# Designing a nanobody against a Marinomonas Hpt domain

The target is an Hpt (histidine phosphotransfer) domain protein from Marinomonas, and the sequence used may be just one domain of it.

Target sequence: MTSTAKQFDYHDFKWRLGENTELMKVVVSEFLNEAYSFLEAIEDEVTAKNWNQVAPLAHKVKGASSEVSSLYLPSLAKKLELAARDELVDEVLLYKADLKKHFDALAEEMRVEFDL

The site is mostly helical. It offers nonpolar surface at Trp15, Leu17, Leu23 and Val27, charges at Asp12, Arg16, Glu34 and Glu67, and polar groups at His59 and Ser66, with Ser69 and Leu71 in an adjoining loop. The binder is a nanobody that reaches this surface with its three CDR loops and part of its framework.

Starting nanobody: QVQLVESGGGSVQAGGSLRLSCAASGRTFDLFFVAWFRQAPGKERENVAVIYFESGRTYYAESVKGRFTISRDNAKNTVYLQMNSLKPEDTAVYYCAARLPPPDGVPVGLLPVYWGQGTQVTVSS

Co-folded model of the target and the binder:
């Protein structure tokens, strides 16, 4: 009921990986670990007020999440990247929180889908 | 907006090697991914290998893992498929396919796929 919002395009992801569900599981596991690491690094750089270091990390989240056909993370990561480049602190904090929220939802959906 | 031309196909004995090229042209060589697909007679087209341009990550179908390598040369706007230890079951028409980077975070699945015309690979025993 409340978990019905799709977080990624399963069909597109599967097609790009040759319908290989075992490979998809490996890729998702690597993505979840890597994206979590980028988000932790973003948190550290925001705490240190290193805005120019936030943008390249957000860019990496954008790319990684696109590769797994995420529906929402690429847009949020781009917004964070741009806000960080412009040093718009309130927007950085807003988009960082939104990005983390949607990552958590995506991660839950993927763990269920791929039995992780 | 992106034009893909495959080359490097041909006939080879089992155990031999071939290198396929996928030359990309158009307004930009900035792509989201390039993939190689193949289609053997009477079979469905199947993905063989993928390279993502931003991350550099590569993925392979299980049937070719360890024998095929996908790579790119940005200076030549070209993606390669190095095919080693070729087997008769690798006989197929090989196609490259690509997508452009999604604008403004648009989901990548909404973007068109550009296809090349294909190049024949024949592996005889």

Numbering is sequential along each chain, with no antibody scheme applied. None of these nanobodies has been made or assayed, so all structures and effects on binding are computed. In each round, a script mutates the best design so far, and the variant is compared with that design.

## The CDR3 edge and the CDR2 contacts

Round 1 makes p.Gly105Tyr in CDR3, where the glycine only grazes the target's Pro74 and Ser75. Predicted stability is essentially unchanged, and the mutation is not kept. The tyrosine lies against the target's Ser75, Lys78 and Lys79, but covering this polar, probably exposed edge seems to earn little.

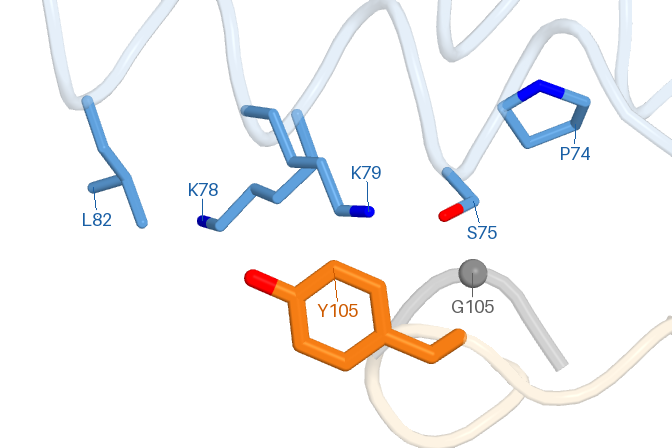
The p.Gly105Tyr mutation near the target's Pro74, Ser75, Lys78 and Lys79, with the old side chain gray, the new one orange and target residues blue. Dashes in these pictures mark polar contacts in a single prediction; the text counts only contacts that most of the models share.

Round 2 tries p.Tyr52Phe in CDR2. The tyrosine hydrogen-bonds to the target's Arg16 and rests against both Arg16 and Glu67. The change is predicted to destabilize the complex severely, and the variant cannot be placed reliably on the target. Phenylalanine lacks only the hydroxyl, which suggests that a polar tip on this ring matters between the charged side chains.

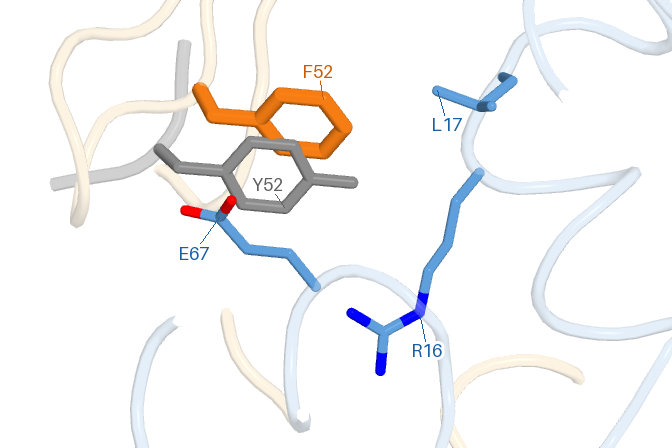
The p.Tyr52Phe mutation beside the target's Arg16, Leu17 and Glu67.

Round 3 combines p.Glu54Asn + p.Pro107Glu. Glu54 in CDR2 hydrogen-bonds to the target's His59, while Pro107 in CDR3 sits against the target's Leu71. The pair is predicted to destabilize the complex greatly and leaves the binding mode uncertain. Putting a charge beside a leucine could be costly, as could shortening the histidine's partner, but this round cannot separate the two.

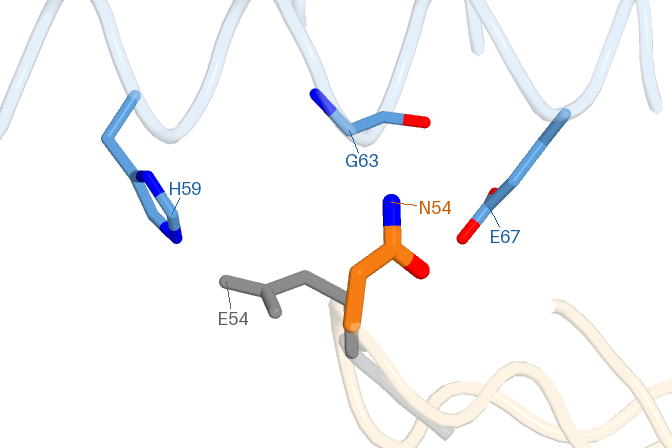
The p.Glu54Asn mutation with the target's His59, Gly63 and Glu67.

In round 4, p.Phe32Tyr + p.Tyr52Phe adds a hydroxyl in CDR1 and removes one in CDR2. Phe32 touches the target's Ser66 and Glu67, and Tyr52 bonds to the target's Arg16. Strong destabilization is predicted, with no dependable structure. Since p.Tyr52Phe does as much alone, we learn only that Tyr32 does not rescue it.

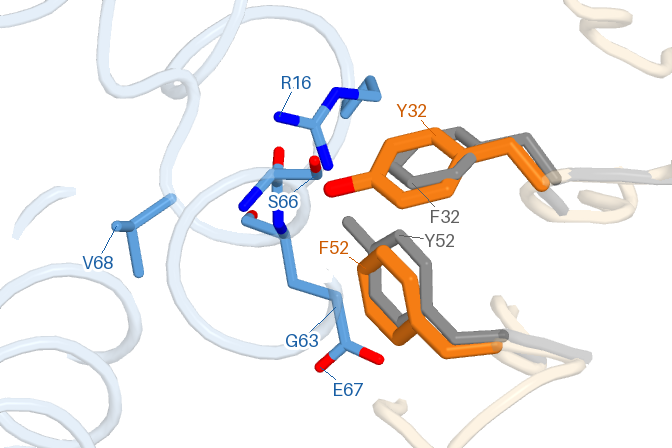
The p.Phe32Tyr + p.Tyr52Phe variant laid onto the earlier design's pose, near the target's Arg16, Ser66 and Glu67.

## CDR3 around the target's Ser69 and Leu71

Round 5 introduces p.Val108Pro at a CDR3 valine that contacts the target's Ser69. Predicted stability stays about level, so the starting design remains the best so far. The proline touches the target's Asp9 and Asp12 as well as Ser69. Nearby, the binder's Gly109 backbone hydrogen-bonds to Asp9, and its Asp104 meets the target's Ser75. These added contacts bring no clear gain here.

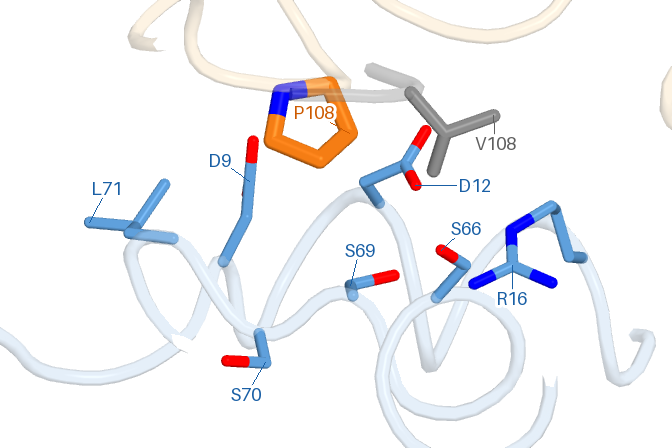
The p.Val108Pro mutation among the target's Asp9, Asp12, Arg16 and Ser69.

Round 6 pairs p.Arg57Ile + p.Pro107Tyr. Arg57 in CDR2 forms salt bridges with the target's Glu34 and Glu67, and Pro107 leans on the target's Leu71. Together they are predicted to destabilize the complex sharply, and no trustworthy pose emerges. Isoleucine cannot balance the glutamates' charge, and tyrosine may disturb a loop shaped by proline. Either could be responsible.

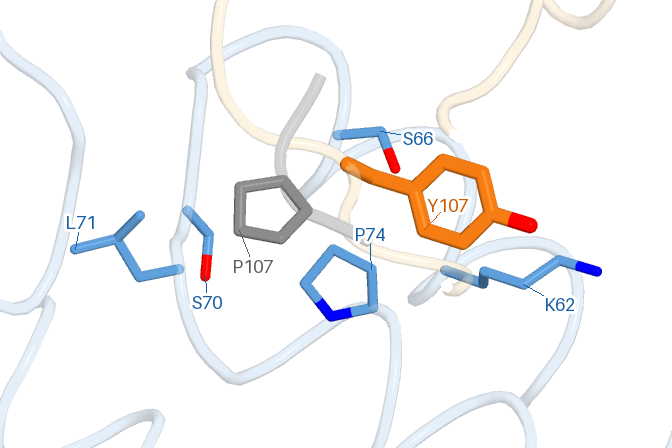
The p.Arg57Ile + p.Pro107Tyr variant laid onto the earlier design's pose, showing p.Pro107Tyr near the target's Ser66, Leu71 and Pro74.

Round 7 makes p.Leu110Thr at a CDR3 position with no consistent target contact. It is predicted to stabilize the complex and becomes the best design so far. The threonine has no regular partner on the target either, so contacts do not explain the gain. A smaller, more polar side chain may simply suit the loop's conformation.

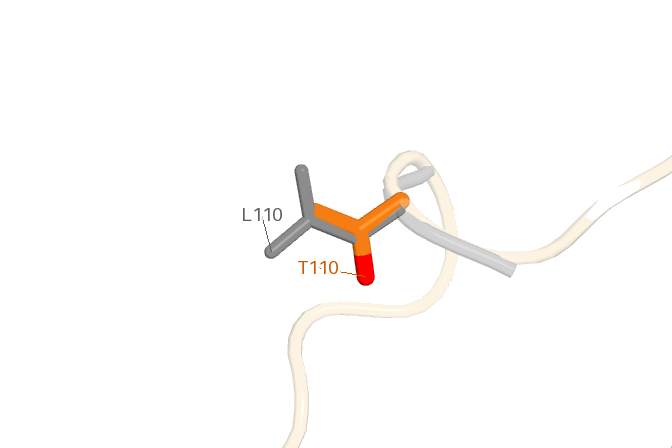
The p.Leu110Thr mutation, with no target residue close enough to be drawn.

## The surface around the target's Trp15 and Arg16

Round 8 adds p.Gly105His + p.Val113Phe to the Thr110 design. Gly105 skims the target's Pro74 and Ser75, and Val113, also in CDR3, nestles against the target's Trp15. The prediction is a greatly destabilized complex with no well-defined arrangement. Position 105 accepted tyrosine earlier, so suspicion leans toward crowding at the tryptophan, which the binder's Phe33, Phe37 and Trp115 also touch. Neither mutation is isolated, though.

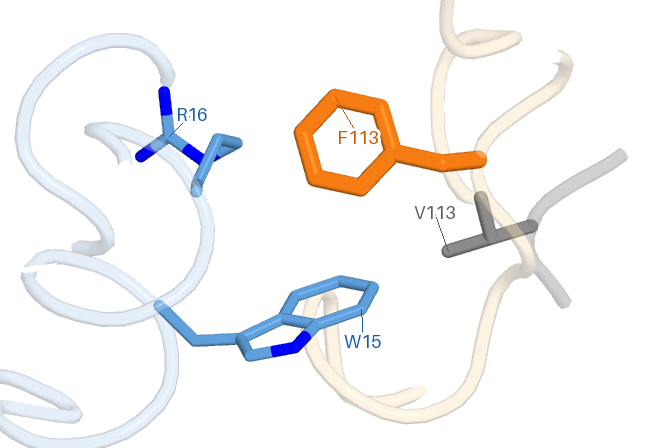
The p.Val113Phe mutation beside the target's Trp15 and Arg16.

Round 9 lengthens two valines with p.Val50Ile + p.Val108Leu. Val50 in CDR2 only just reaches the target's Arg16 and Leu17, while Val108 rests on the target's Ser69. This combination is predicted to stabilize the complex, and both mutations carry forward. Ile50 now sits against Arg16, whereas Leu108 only brushes the target's Asp12, Arg16, Ser66 and Ser69. A closer fit along the arginine is a plausible reason, but the credit belongs to the pair.

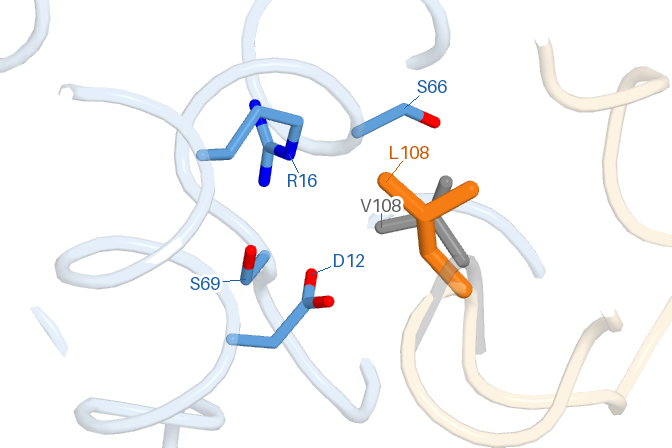
The p.Val108Leu mutation with the target's Asp12, Arg16, Ser66 and Ser69.

## CDR3 beside the target's Asp9 and Asp12

Round 10 tries p.Leu108Asn + p.Gly109Phe. Leu108 has the light contacts just described, and Gly109 grazes the target's Asp9 and Asp12. The complex is predicted to be heavily destabilized. Asn108 holds no lasting contact, while Phe109 spreads over the target's Asp9, Asp12, Ser69 and Leu71. The binder's framework Asn47 also loses its hydrogen bond to the target's Arg16 backbone, hinting that the reshaped loop shifts the whole nanobody.

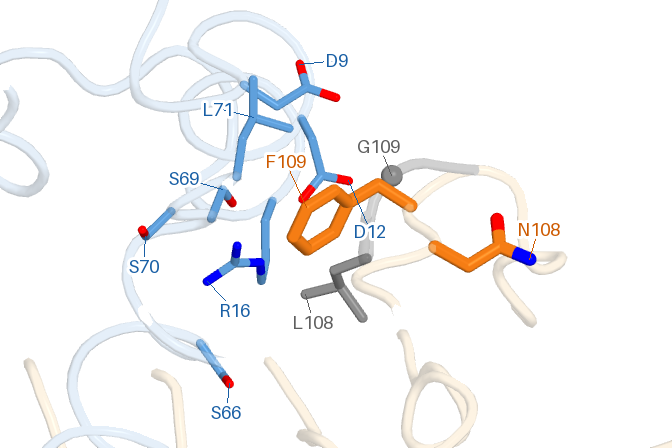
The p.Leu108Asn + p.Gly109Phe mutations near the target's Asp9, Asp12, Ser69 and Leu71.

Round 11 brings p.Phe32Leu + p.Leu108Pro. Phe32 lies against the target's Ser66 and Glu67, and Leu108 sits loosely near the target's Asp12 and Ser69. The pair is predicted to stabilize the complex, giving a new best design so far.

Leu32 keeps only the Ser66 contact, and Pro108 settles against the target's Asp9, Asp12 and Ser69. The binder gains hydrogen bonds from Tyr52 to the target's Glu67 backbone and between the Gly105 backbone and that of the target's Leu71. Its Asp104 reaches the target's Ser75, and its Arg99 is no longer close to the like-charged target Arg16. Proline was neutral in round 5, so any benefit from it may depend on Leu32 or the other mutations made since.

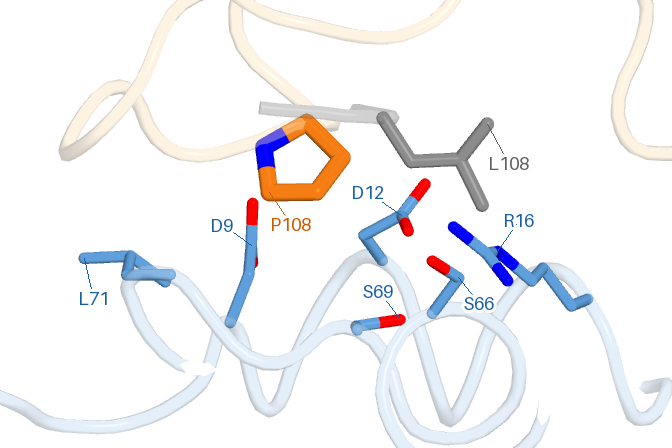
The p.Leu108Pro mutation against the target's Asp9, Asp12 and Ser69.

## CDR2 and the target's Glu34, His59 and Glu67

Round 12 makes p.Arg57Ser + p.Val106Thr. Arg57 bridges the target's Glu34 and Glu67, while Val106 in CDR3 has only a glancing contact with the target's Leu71. A large destabilization is predicted, and the binding geometry is unresolved. Serine is short and uncharged, so lost salt bridges are the likelier cause, although the threonine may contribute.

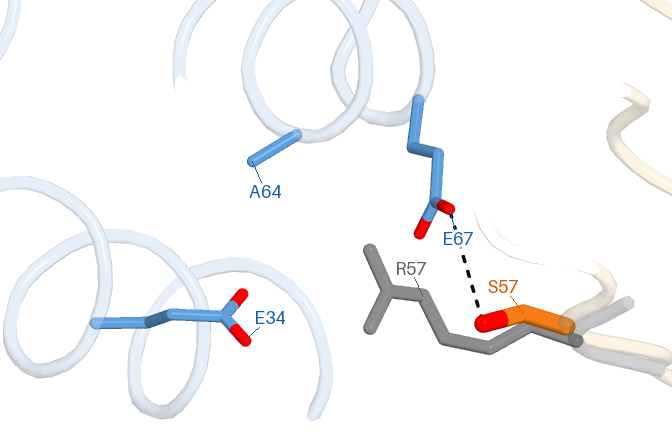
The p.Arg57Ser mutation facing the target's Glu34, Ala64 and Glu67.

Round 13 tests p.Tyr52Leu, replacing a tyrosine that now hydrogen-bonds to both the target's Arg16 and its Glu67 backbone. The swap is predicted to destabilize the complex greatly. Leucine still touches Glu67 but can make neither bond, which probably explains the loss. New contacts from the binder's Glu54 to the target's Gly63, and from its Ser55 backbone to Glu67, do not compensate.

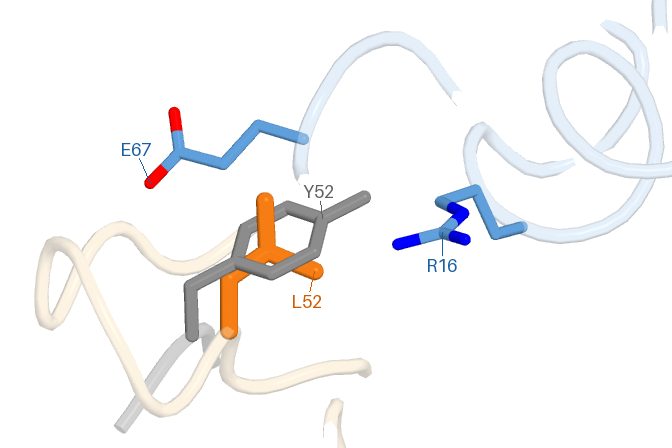
The p.Tyr52Leu mutation beside the target's Arg16 and Glu67.

Round 14 takes p.Glu54Asn alone, changing the residue that touches and hydrogen-bonds to the target's His59. Predicted stability hardly moves, and the mutation is set aside. The asparagine leaves His59 and rests against the target's Gly63, so the histidine bond looks dispensable. This points toward p.Pro107Glu as the trouble in round 3, though the surrounding design has since changed.

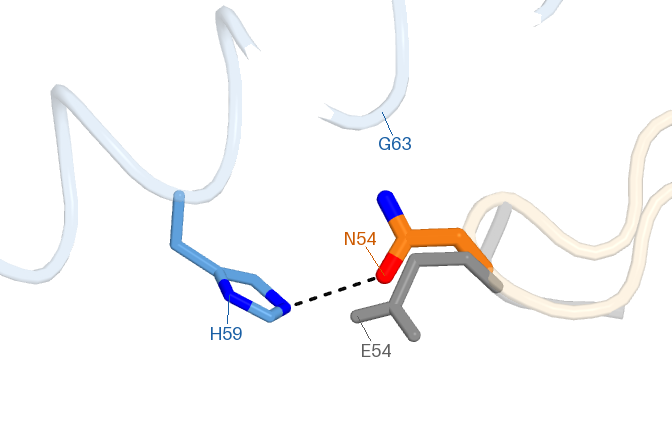
The p.Glu54Asn mutation near the target's His59 and Gly63.

Round 15 puts a polar ring, p.Tyr52His, in place of the tyrosine linking the target's Arg16 and Glu67. It is predicted to destabilize the complex severely. Histidine keeps a hydrogen bond to Arg16 and still touches Glu67, but misses that residue's backbone. Elsewhere, the binder's Glu54 meets the target's Gly63, and its Asp104 gains a hydrogen bond to the target's Ser75 and a salt bridge to Lys79. Read alongside phenylalanine and leucine, this suggests the position needs both tyrosine's reach and its hydroxyl.

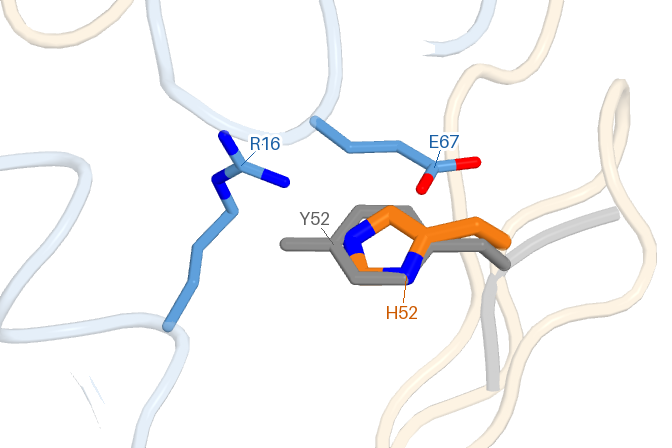
The p.Tyr52His mutation with the target's Arg16 and Glu67.

Round 16 isolates p.Arg57Ile at the arginine paired with the target's Glu34 and Glu67. The predicted result is a strongly destabilized complex. Isoleucine makes only faint contact with Glu67, and the binder's Leu32 and Asn47 let go of the target's Ser66 and Arg16 backbone, respectively. The binder's Tyr52 settles against Arg16 and its Asp104 pairs with the target's Lys79, but these apparently cannot replace a positive charge between the glutamates.

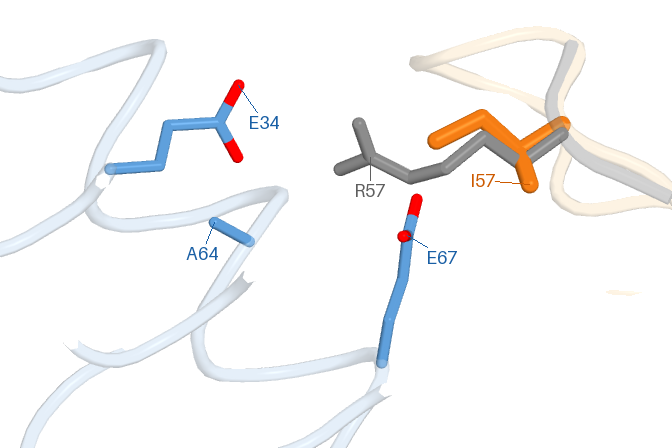
The p.Arg57Ile mutation opposite the target's Glu34, Ala64 and Glu67.

## Position 108 and the flanking contacts

Round 17 combines p.Pro108Ile + p.Val113Phe. The proline contacts the target's Asp9, Asp12 and Ser69, and the valine contacts the target's Trp15. The pair is predicted to destabilize the complex greatly. Ile108 still touches Asp12 and Ser69 and makes a backbone hydrogen bond to Asp9, while Phe113 stays on Trp15.

Although the binder's Tyr52 gains packing against the target's Arg16, its Phe33 loses Trp15, Leu32 loses Ser66 and Asn47 loses the Arg16 backbone. As in round 8, the larger residue at 113 may crowd the tryptophan, but it is not tested alone.

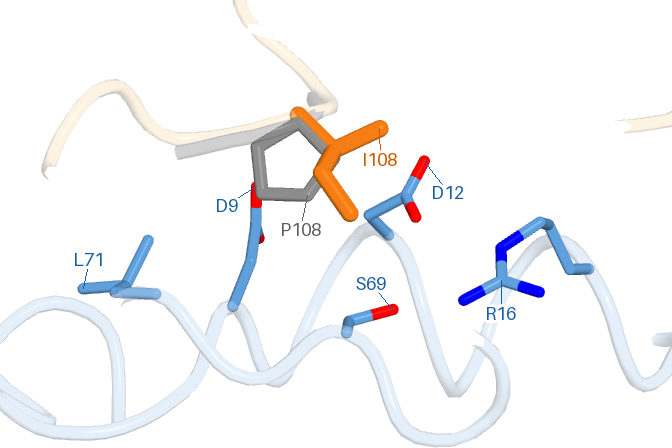
The p.Pro108Ile mutation among the target's Asp9, Asp12 and Ser69.

Round 18 makes p.Tyr52Asp + p.Pro108Ser, altering the binder's link to the target's Arg16 and Glu67 and its contact with Asp9, Asp12 and Ser69. Severe destabilization is predicted, and the model offers no convincing placement. Aspartate is short and would bring a negative charge near Glu67, while serine may loosen CDR3. The earlier results at position 52 make aspartate the stronger suspect.

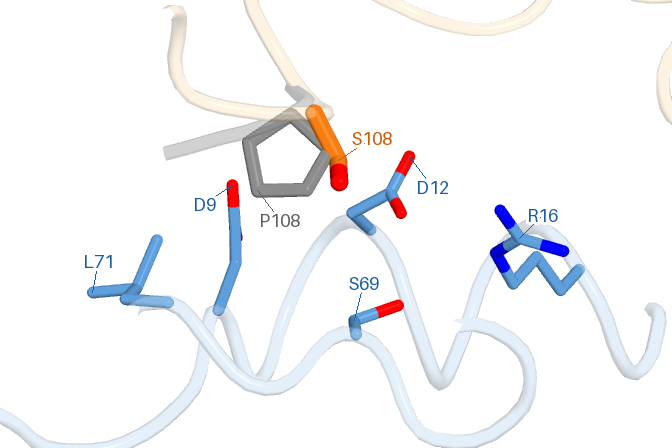
The p.Pro108Ser mutation near the target's Asp9, Asp12 and Ser69.

## What this target asks of a binder

The best design overall comes from round 11 and carries p.Phe32Leu + p.Val50Ile + p.Val108Pro + p.Leu110Thr. Its modelled interface is confident, and it is predicted to form a far more stable complex than the starting nanobody.

Final nanobody: QVQLVESGGGSVQAGGSLRLSCAASGRTFDLLFVAWFRQAPGKERENVAIIYFESGRTYYAESVKGRFTISRDNAKNTVYLQMNSLKPEDTAVYYCAARLPPPDGVPPGTLPVYWGQGTQVTVSS

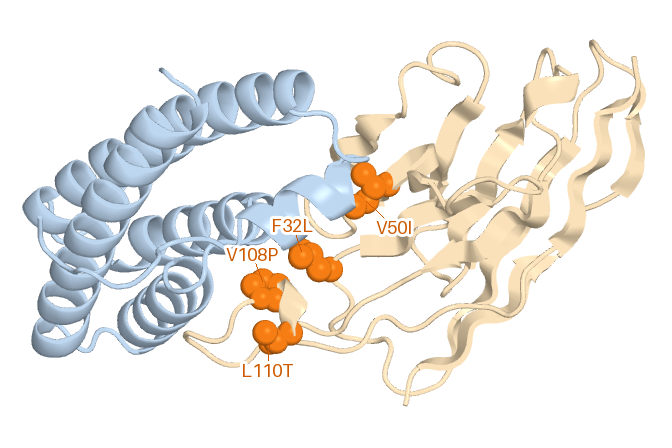
The whole final complex, with the target pale blue, the binder pale orange and side chains that differ from the start shown as orange spheres.

The predictions most clearly favor two residues in the binder's CDR2: a tyrosine at 52, hydrogen-bonding to the target's Arg16 and Glu67 backbone, and a long, positive arginine at 57, between the target's Glu34 and Glu67. Every variant that replaces either is predicted to be far less stable.

Around them, the favored design holds the target's Trp15 with Phe33, Phe37, Val113 and Trp115, and covers the target's Leu17, Leu23 and Val27 with Tyr59. Its Asn47 bonds to the target's Arg16 backbone, and its Arg99 pairs with the target's Asp12. Of these binder residues, only Val113 is varied, so the rest are supported by the modelled structure alone.

The predicted gains come from modest changes: Leu32 against the target's Ser66, Ile50 against Arg16, Pro108 beside Asp9, Asp12 and Ser69, and Thr110 away from the target. Only Thr110 shows a benefit on its own. Binder positions 54 and 105 each tolerate a substitution without gain.

The predictions advise against replacing the binder's Pro107 or putting phenylalanine at 109 or 113, although that evidence comes from paired mutations. Overall, they favor a compact CDR3 and intact polar anchors in CDR2 over extra contacts made by bulkier side chains.